# Mutating a nanobody against XisI

The target, XisI protein from Armatimonas sp.: MDSVKEIIKQILSEYVEFFGIQPNMEIEAIFDDEKGHYELLQHGWIGNRRVHGVFLHLDVKGEKIWIQHDGTSDGIATDLMEAGISPKQIILAFRSPSEREGGIFAVA

The starting binder, a 118-residue nanobody: QVQLVESGGGLVRPGGSLRLSCAASGSTLRIRLGGWYRQAPGKQRELVARIMFSGMTGYADSVKGRFTISRDNAKNAVYLQMNSLKPEDTAVYYCNAYFLGSGLQEYWGQGTQVTVSS

Predicted complex (target, then binder):
Amino acid sequence: MDSVKEIIKQILSEYVEFFGIQPNMEIEAIFDDEKGHYELLQHGWIGNRRVHGVFLHLDVKGEKIWIQHDGTSDGIATDLMEAGISPKQIILAFRSPSEREGGIFAVA
Amino acid sequence: QVQLVESGGGLVRPGGSLRLSCAASGSTLRIRLGGWYRQAPGKQRELVARIMFSGMTGYADSVKGRFTISRDNAKNAVYLQMNSLKPEDTAVYYCNAYFLGSGLQEYWGQGTQVTVSS
Repeated sequence: MDSVKEIIKQILSEYVEFFGIQPNMEIEAIFDDEKGHYELLQHGWIGNRRVHGVFLHLDVKGEKIWIQHDGTSDGIATDLMEAGISPKQIILAFRSPSEREGGIFAVA
Repeated sequence: QVQLVESGGGLVRPGGSLRLSCAASGSTLRIRLGGWYRQAPGKQRELVARIMFSGMTGYADSVKGRFTISRDNAKNAVYLQMNSLKPEDTAVYYCNAYFLGSGLQEYWGQGTQVTVSS
């Protein structure tokens, strides 16, 4: 198993490859290994309407992964666990701290 | 050493069906993002379909509704069911995959010929 950061970069790059042929819409990876930030930005146009936003935003703090934003329909945590990441290493940071209690993921 | 092996190509009449298979061999590494591309003579290789490990799928507009990509993770395989085949589907079809733990390295099969002709 590669490091947590390498696993995240592979999984996010797979999403870039999955979506990457849309002519009016792009998904762009922004990885900062030093600070542990991993983002996919979506940007483009639907007709006259500007689309710009975060599709995925994961932060690595030590051995833990904070999912700050998750635009996937099936949940990015599923991909992480399949790649061998323990649910105890994953924080659903897009939920309030009280909403994180009682599940299989870490609170902090 | 991981190899992708395609099978299921052949000659079929318009309106017919074929099922392509792509299996990984030579390793216990699991297919993550899988897909099918095709290349007709004199044309550039184009995406046909892709499937995420989670099962999320995407298709080229030209095949949407006629082709179905699927996967069997226990067999480490990806499939393409091709229905309502047209002469313009004639091409060499290539399997493509990323594997768990291989980073950003992309693997390709050697291709299988699909010919749709009267």

The site is mostly helical. One stretch of the target supplies Q10, S13, the acidic E14 and E17, and the aromatic Y15, F18 and F19. Another supplies T78, D79, E82 and A83. Numbering runs sequentially along each chain, with no antibody scheme.

Nothing here is measured in a lab: every structure and every outcome is a computed prediction. All mutations are in the binder, and each mutant is compared with the template, the best design so far.

## F53I

Problem: The binder's F53, in CDR2, rests against target E82. Does F53I favour predicted binding or disfavour it?

Solution: Neither, it seems, so the template stays. I53 still leans on E82, suggesting that this contact needs no aromatic ring. Elsewhere, binder R50 gains a hydrogen bond to the backbone of target F18, while binder G103 loses its backbone bond to target Q10.

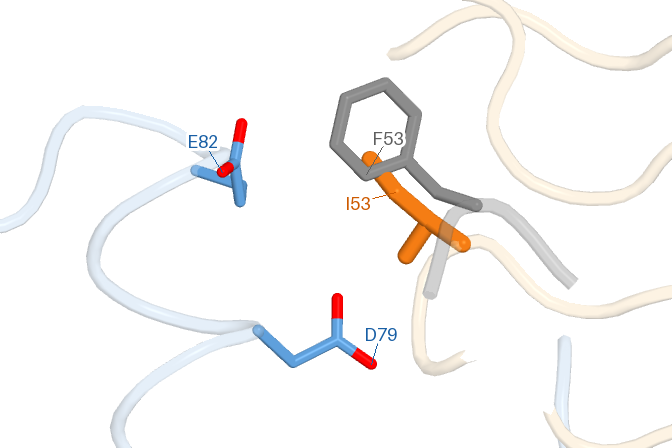
F53I beside target D79 and E82, with the old side chain in gray, the new one in orange and target residues in blue. The close-ups each come from a single predicted structure, whose polar contacts are dashed; the discussion ignores those that don't recur across predictions.

## L33P

Problem: The binder's L33, in CDR1, nestles against target E14, E17 and F18. Is L33P predicted to strengthen or weaken binding?

Solution: Predicted to weaken it greatly. The mutant cannot be placed reliably on the target. Proline lacks leucine's reach and constrains the backbone, and either could be responsible.

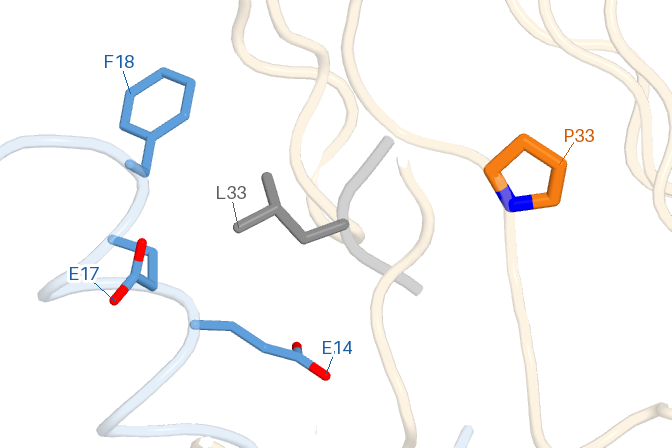
L33P laid onto the template's pose, near target E14, E17 and F18.

## M52W

Problem: In CDR2, binder M52 lies against target E14, Y15 and F18. Explain whether M52W gains or loses predicted affinity.

Solution: It loses a great deal, and no dependable binding pose emerges. A flexible methionine can mould itself around aromatic rings, whereas tryptophan's rigid double ring is probably too bulky here.

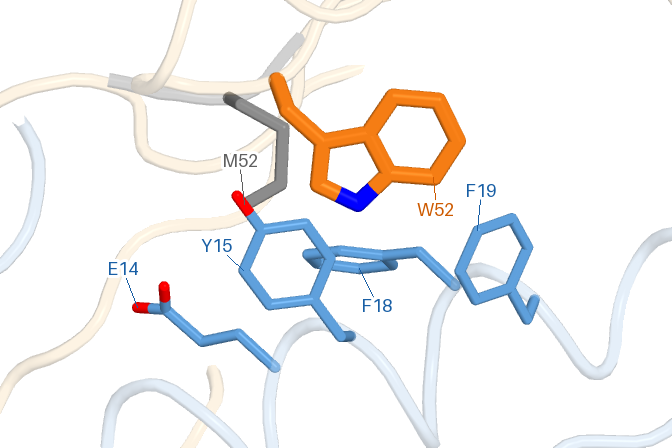
M52W with target E14, Y15, F18 and F19.

## M56W

Problem: Binder M56, also in CDR2, covers target F18 and F19. Does M56W impair modelled binding?

Solution: Yes, modelled binding is impaired, and the pose becomes uncertain. Tryptophan is hydrophobic, as this patch would seem to require, so its size or shape is the likelier trouble.

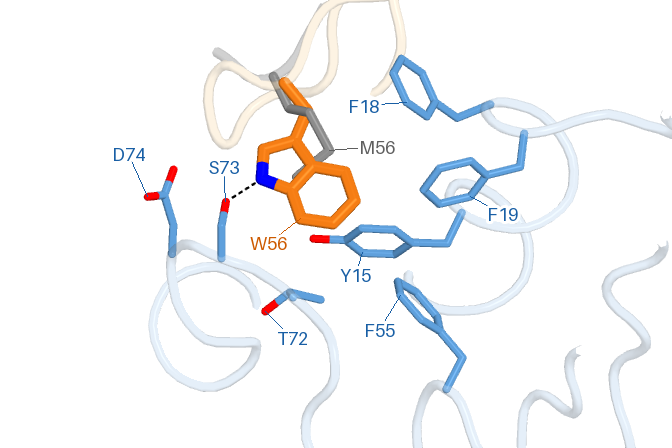
M56W among target residues including Y15, F18 and F19.

## L33Y+R50E

Problem: Binder L33 touches target E14, E17 and F18. Binder R50, in CDR2, hydrogen-bonds to the backbone of E17 and lies along F18. Were the binder to carry L33Y+R50E, how would it fare?

Solution: Likely far worse than the template, with no trustworthy pose. Tyrosine may crowd leucine's space, and glutamate brings negative charge to an acidic surface. The pair does not tell us how to divide the blame.

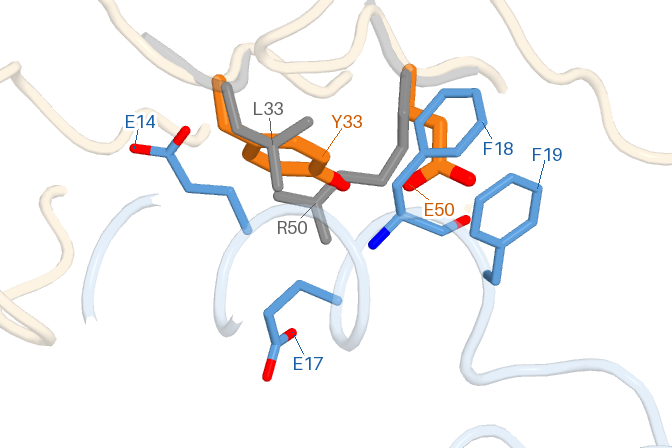
L33Y+R50E laid onto the template's pose, with target E14, E17, F18 and F19.

## L33A

Problem: L33A trims the binder leucine that meets target E14, E17 and F18 down to a methyl group. Does it favour predicted binding or disfavour it?

Solution: It disfavours it strongly, and the binder's placement is unresolved. Alanine imposes none of proline's backbone constraints, so lost packing could account for both results. A leucine-sized side chain seems to fit best.

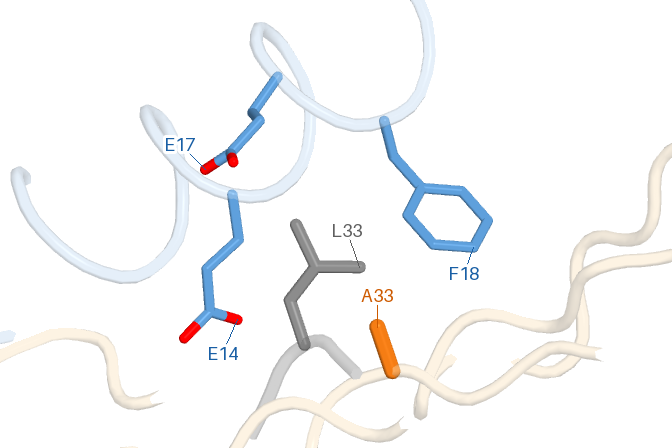
L33A beside target E14, E17 and F18.

## Y98D

Problem: The binder's Y98, in CDR3, both presses on target E17 and hydrogen-bonds to it. Is Y98D predicted to strengthen or weaken binding?

Solution: Predicted to weaken it sharply, leaving no credible pose. Aspartate removes the ring and puts a negative charge near target E14 and E17, which probably repel it.

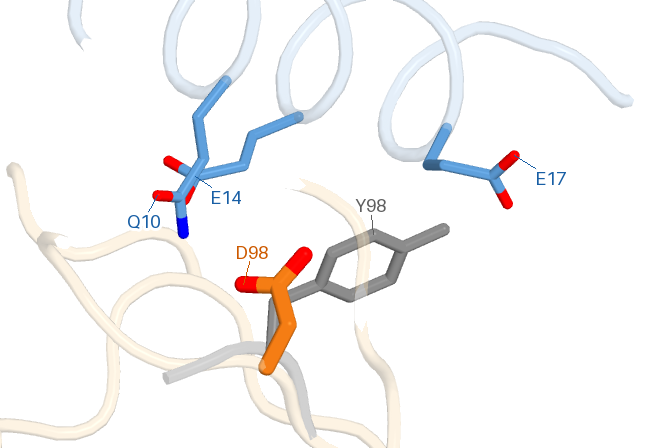
Y98D laid onto the template's pose, near target Q10, E14 and E17.

## M56V

Problem: M56V puts a short, branched side chain where binder M56 meets target F18 and F19. Explain whether it gains or loses predicted affinity.

Solution: It loses affinity in the model, and its pose is unreliable. With both a larger and a smaller hydrophobic residue faring worse, methionine's length and flexibility appear to matter.

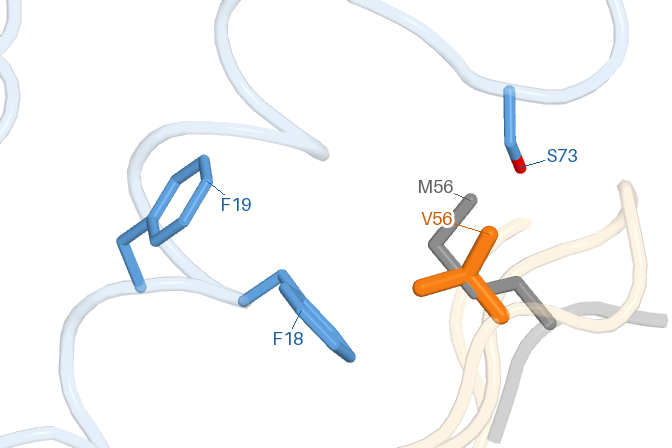
M56V with target F18, F19 and S73.

## T57D

Problem: Binder T57, in CDR2, only grazes target F18. Does T57D impair modelled binding?

Solution: No, modelled binding is left about intact, and the template stays. D57 is just as marginal a neighbour of F18, while binder R50 picks up contact with target E17. The new charge is probably too peripheral to matter.

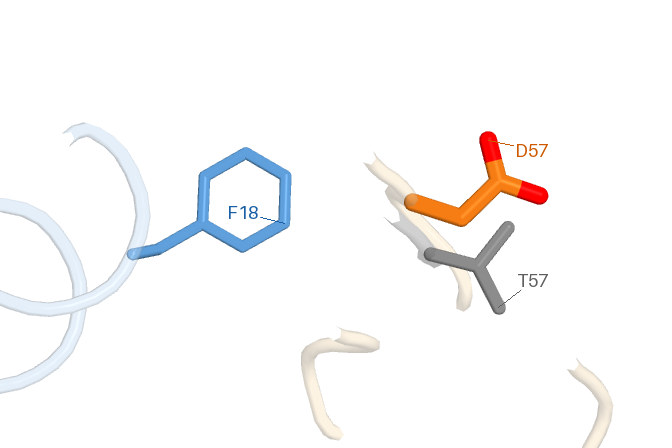
T57D near target F18.

## R32T+L104M

Problem: In CDR1, binder R32 lies against target E14 and forms salt bridges with E14, D79 and E82. In CDR3, binder L104 touches target S13. How would a binder carrying R32T+L104M fare?

Solution: Likely better, and this mutant becomes the template. T32 trades the salt bridges for a hydrogen bond to E14, and M104 reaches both S13 and E14. Binder F53 now also touches target A83, the backbone of binder S54 bonds to target D79, and binder R50 bonds to the backbone of target F18. Binder L47, in the framework, loses contact with target I21.

A smaller residue at 32 may let CDR2 settle closer, or methionine's extra contact may help. Neither mutation is tested alone, so the credit belongs to the pair.

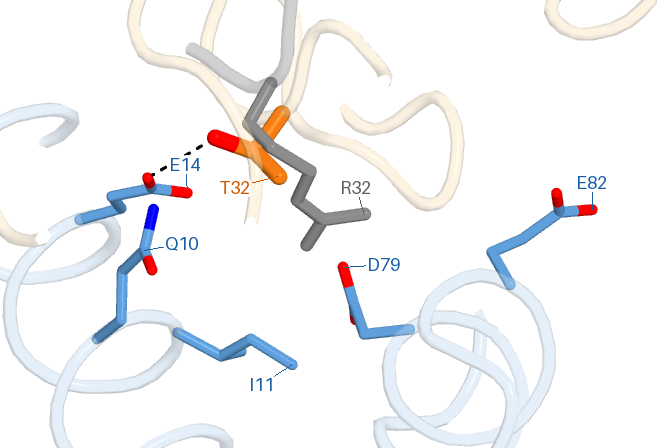
R32T with target Q10, I11, E14, D79 and E82.

## R50L+Y98N

Problem: Binder R50 now forms a salt bridge with target E17, bonds to the backbones of E17 and F18, and lies along F18. Binder Y98 rests on E17. Does R50L+Y98N favour predicted binding or disfavour it?

Solution: Neither, it seems, and the pair is not carried forward. L50 packs against target F18 and I21, N98 hydrogen-bonds to target E14, and binder L47 regains I21. These contacts plausibly offset the lost ones, so neither the arginine nor the tyrosine is indispensable.

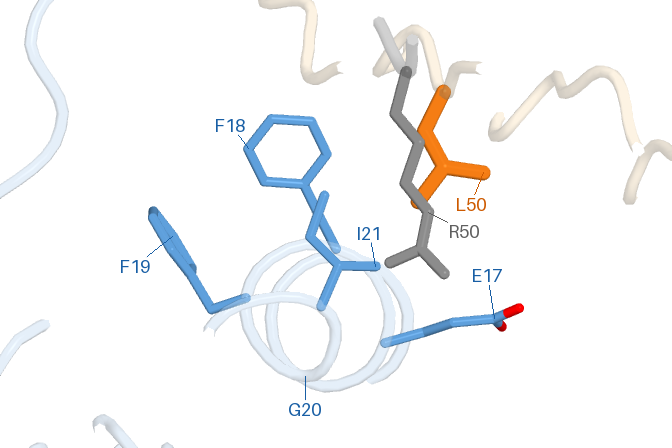
R50L with target residues including E17, F18 and I21.

## T57S

Problem: T57S removes a methyl group from the binder threonine that skims target F18. Is it predicted to strengthen or weaken binding?

Solution: Predicted to strengthen it, so T57S joins the template. S57 still hardly meets F18, and the contacts do not explain the gain.

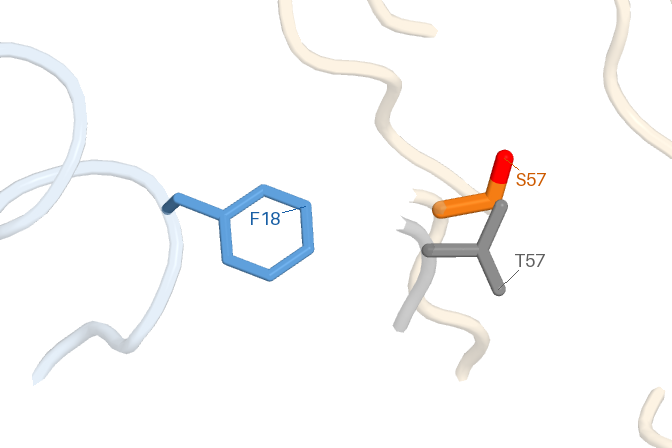
T57S near target F18.

## S57P

Problem: Binder S57 sits at the fringe of the interface, by target F18. Explain whether S57P gains or loses predicted affinity.

Solution: It loses heavily, and the model finds no convincing pose. Threonine, aspartate and serine are all accommodated here, which points to the backbone. Proline lacks an amide hydrogen and may distort CDR2 right beside binder M56.

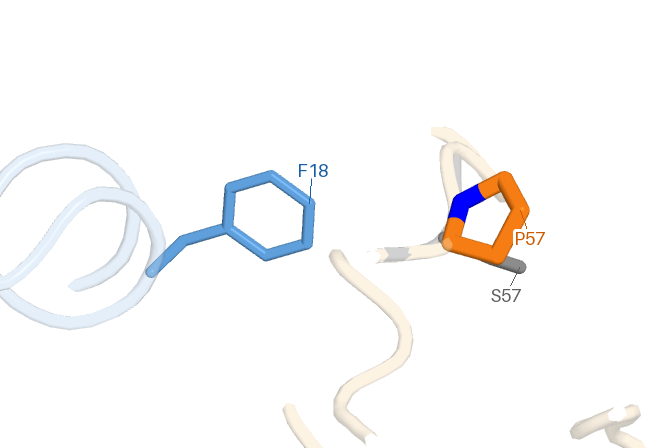
S57P laid onto the template's pose, near target F18.

## F99G

Problem: Binder F99, in CDR3, hydrogen-bonds to target Q10 through its backbone. Does F99G impair modelled binding?

Solution: Yes, severely. G99 loses the bond and only brushes Q10. Glycine has the backbone atoms needed, so the phenylalanine side chain probably serves to hold the loop in shape.

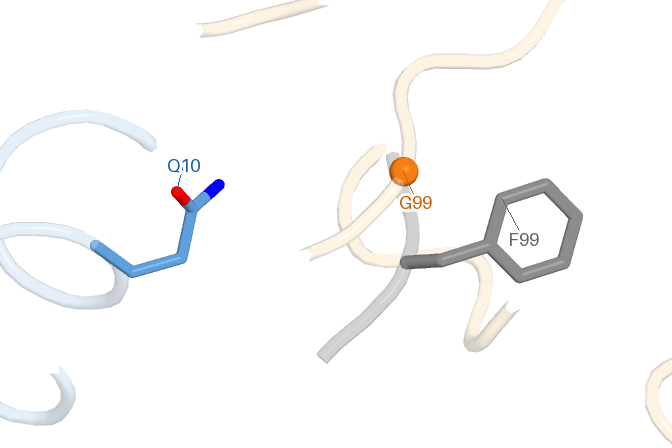
F99G beside target Q10.

## Y98L

Problem: The ring of binder Y98 lies against target E17. Were the binder to carry Y98L, how would it fare?

Solution: Likely far worse, with no well-defined pose. Tyrosine and asparagine are neutral and can donate hydrogen bonds to glutamate, which leucine and aspartate cannot. That may be what this position needs, although asparagine is seen only alongside R50L, and Y98 makes no such bond in the current template.

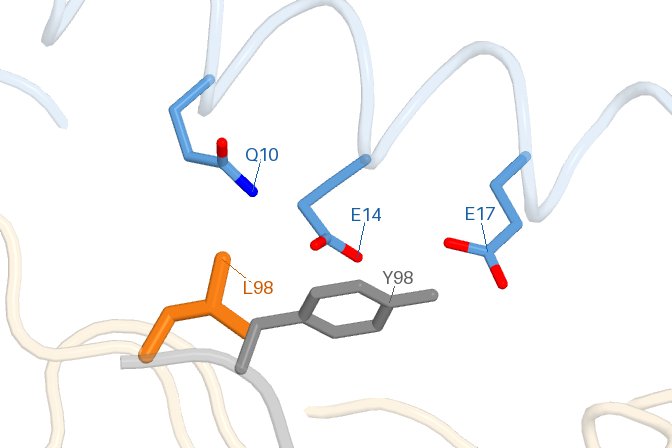
Y98L with target Q10, E14 and E17.

## R30I+G55L

Problem: Binder R30, in CDR1, holds target E82 through a salt bridge and a hydrogen bond to its backbone. Binder G55, in CDR2, scarcely contacts target D74. Does R30I+G55L favour predicted binding or disfavour it?

Solution: It disfavours it strongly. I30 merely grazes E82, and L55 finds no lasting partner. Binder L33 loses a backbone bond to target E14 and binder S54 loses its packing against target D79, though binder L47 picks up target I21. The lost salt bridge is one plausible cause, and strain in the CDR2 turn without glycine is another.

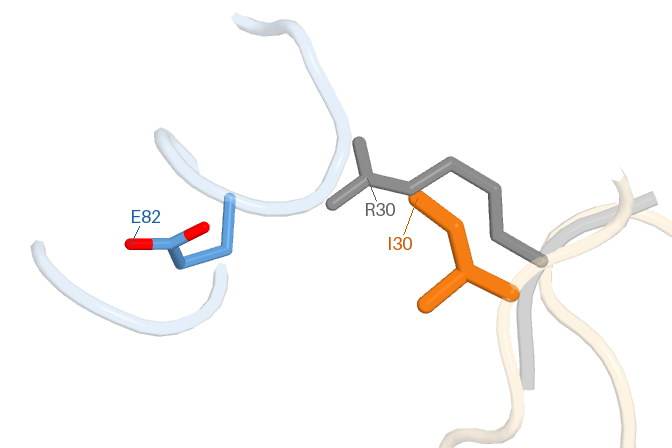
R30I beside target E82.

## F53I with R32T+T57S+L104M

Problem: In the current template, binder F53 touches target A83 as well as E82. Is F53I predicted to strengthen or weaken binding in this setting?

Solution: Predicted to strengthen it, and the mutant becomes the template. I53 sits against target D79, E82 and A83, although binder S54 gives up its backbone bond to D79. The same mutation is neutral in the starting design, so the intervening changes may have positioned CDR2 where a compact, branched side chain fits better.

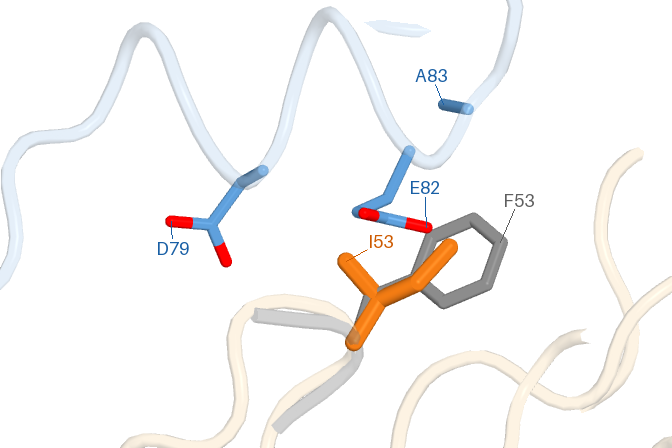
F53I with target D79, E82 and A83.

## The resulting design

The best design carries R32T+F53I+T57S+L104M. It has a confidently modelled interface and is predicted to bind far better than the starting nanobody.

Its sequence: QVQLVESGGGLVRPGGSLRLSCAASGSTLRITLGGWYRQAPGKQRELVARIMISGMSGYADSVKGRFTISRDNAKNAVYLQMNSLKPEDTAVYYCNAYFLGSGMQEYWGQGTQVTVSS

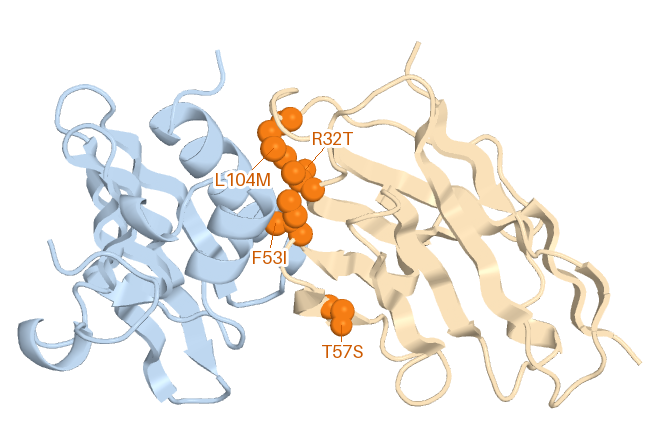
The whole final complex, with the target in pale blue, the binder in pale orange and side chains that differ from the start as orange spheres.

## What this target wants from a binder

The predictions favour well-fitted aliphatic side chains around the target's E14 to F19 stretch: leucine at binder position 33 and flexible methionines at 52 and 56. Every replacement tried at these positions fares worse. Nearby, CDR3 bonds to target Q10 through the backbones of F99, G101 and G103, and keeping phenylalanine at 99 appears to support that arrangement.

The target's acidic residues seem to suit polar partners, without requiring a positive charge at every opportunity. The best design keeps binder R30 against target E82 and binder R50 against target E17, but uses T32 to bond with target Q10 and E14, introduced together with M104. At binder position 98, the predictions favour a neutral hydrogen-bond donor: tyrosine, or asparagine when paired with L50. They also favour serine at 57 and, with the other changes in place, isoleucine at 53 against target D79, E82 and A83.

The changes they disfavour are proline at binder positions 33 and 57, alanine at 33, tryptophan at 52 or 56, valine at 56, aspartate or leucine at 98, glycine at 99, and the pairs L33Y+R50E and R30I+G55L.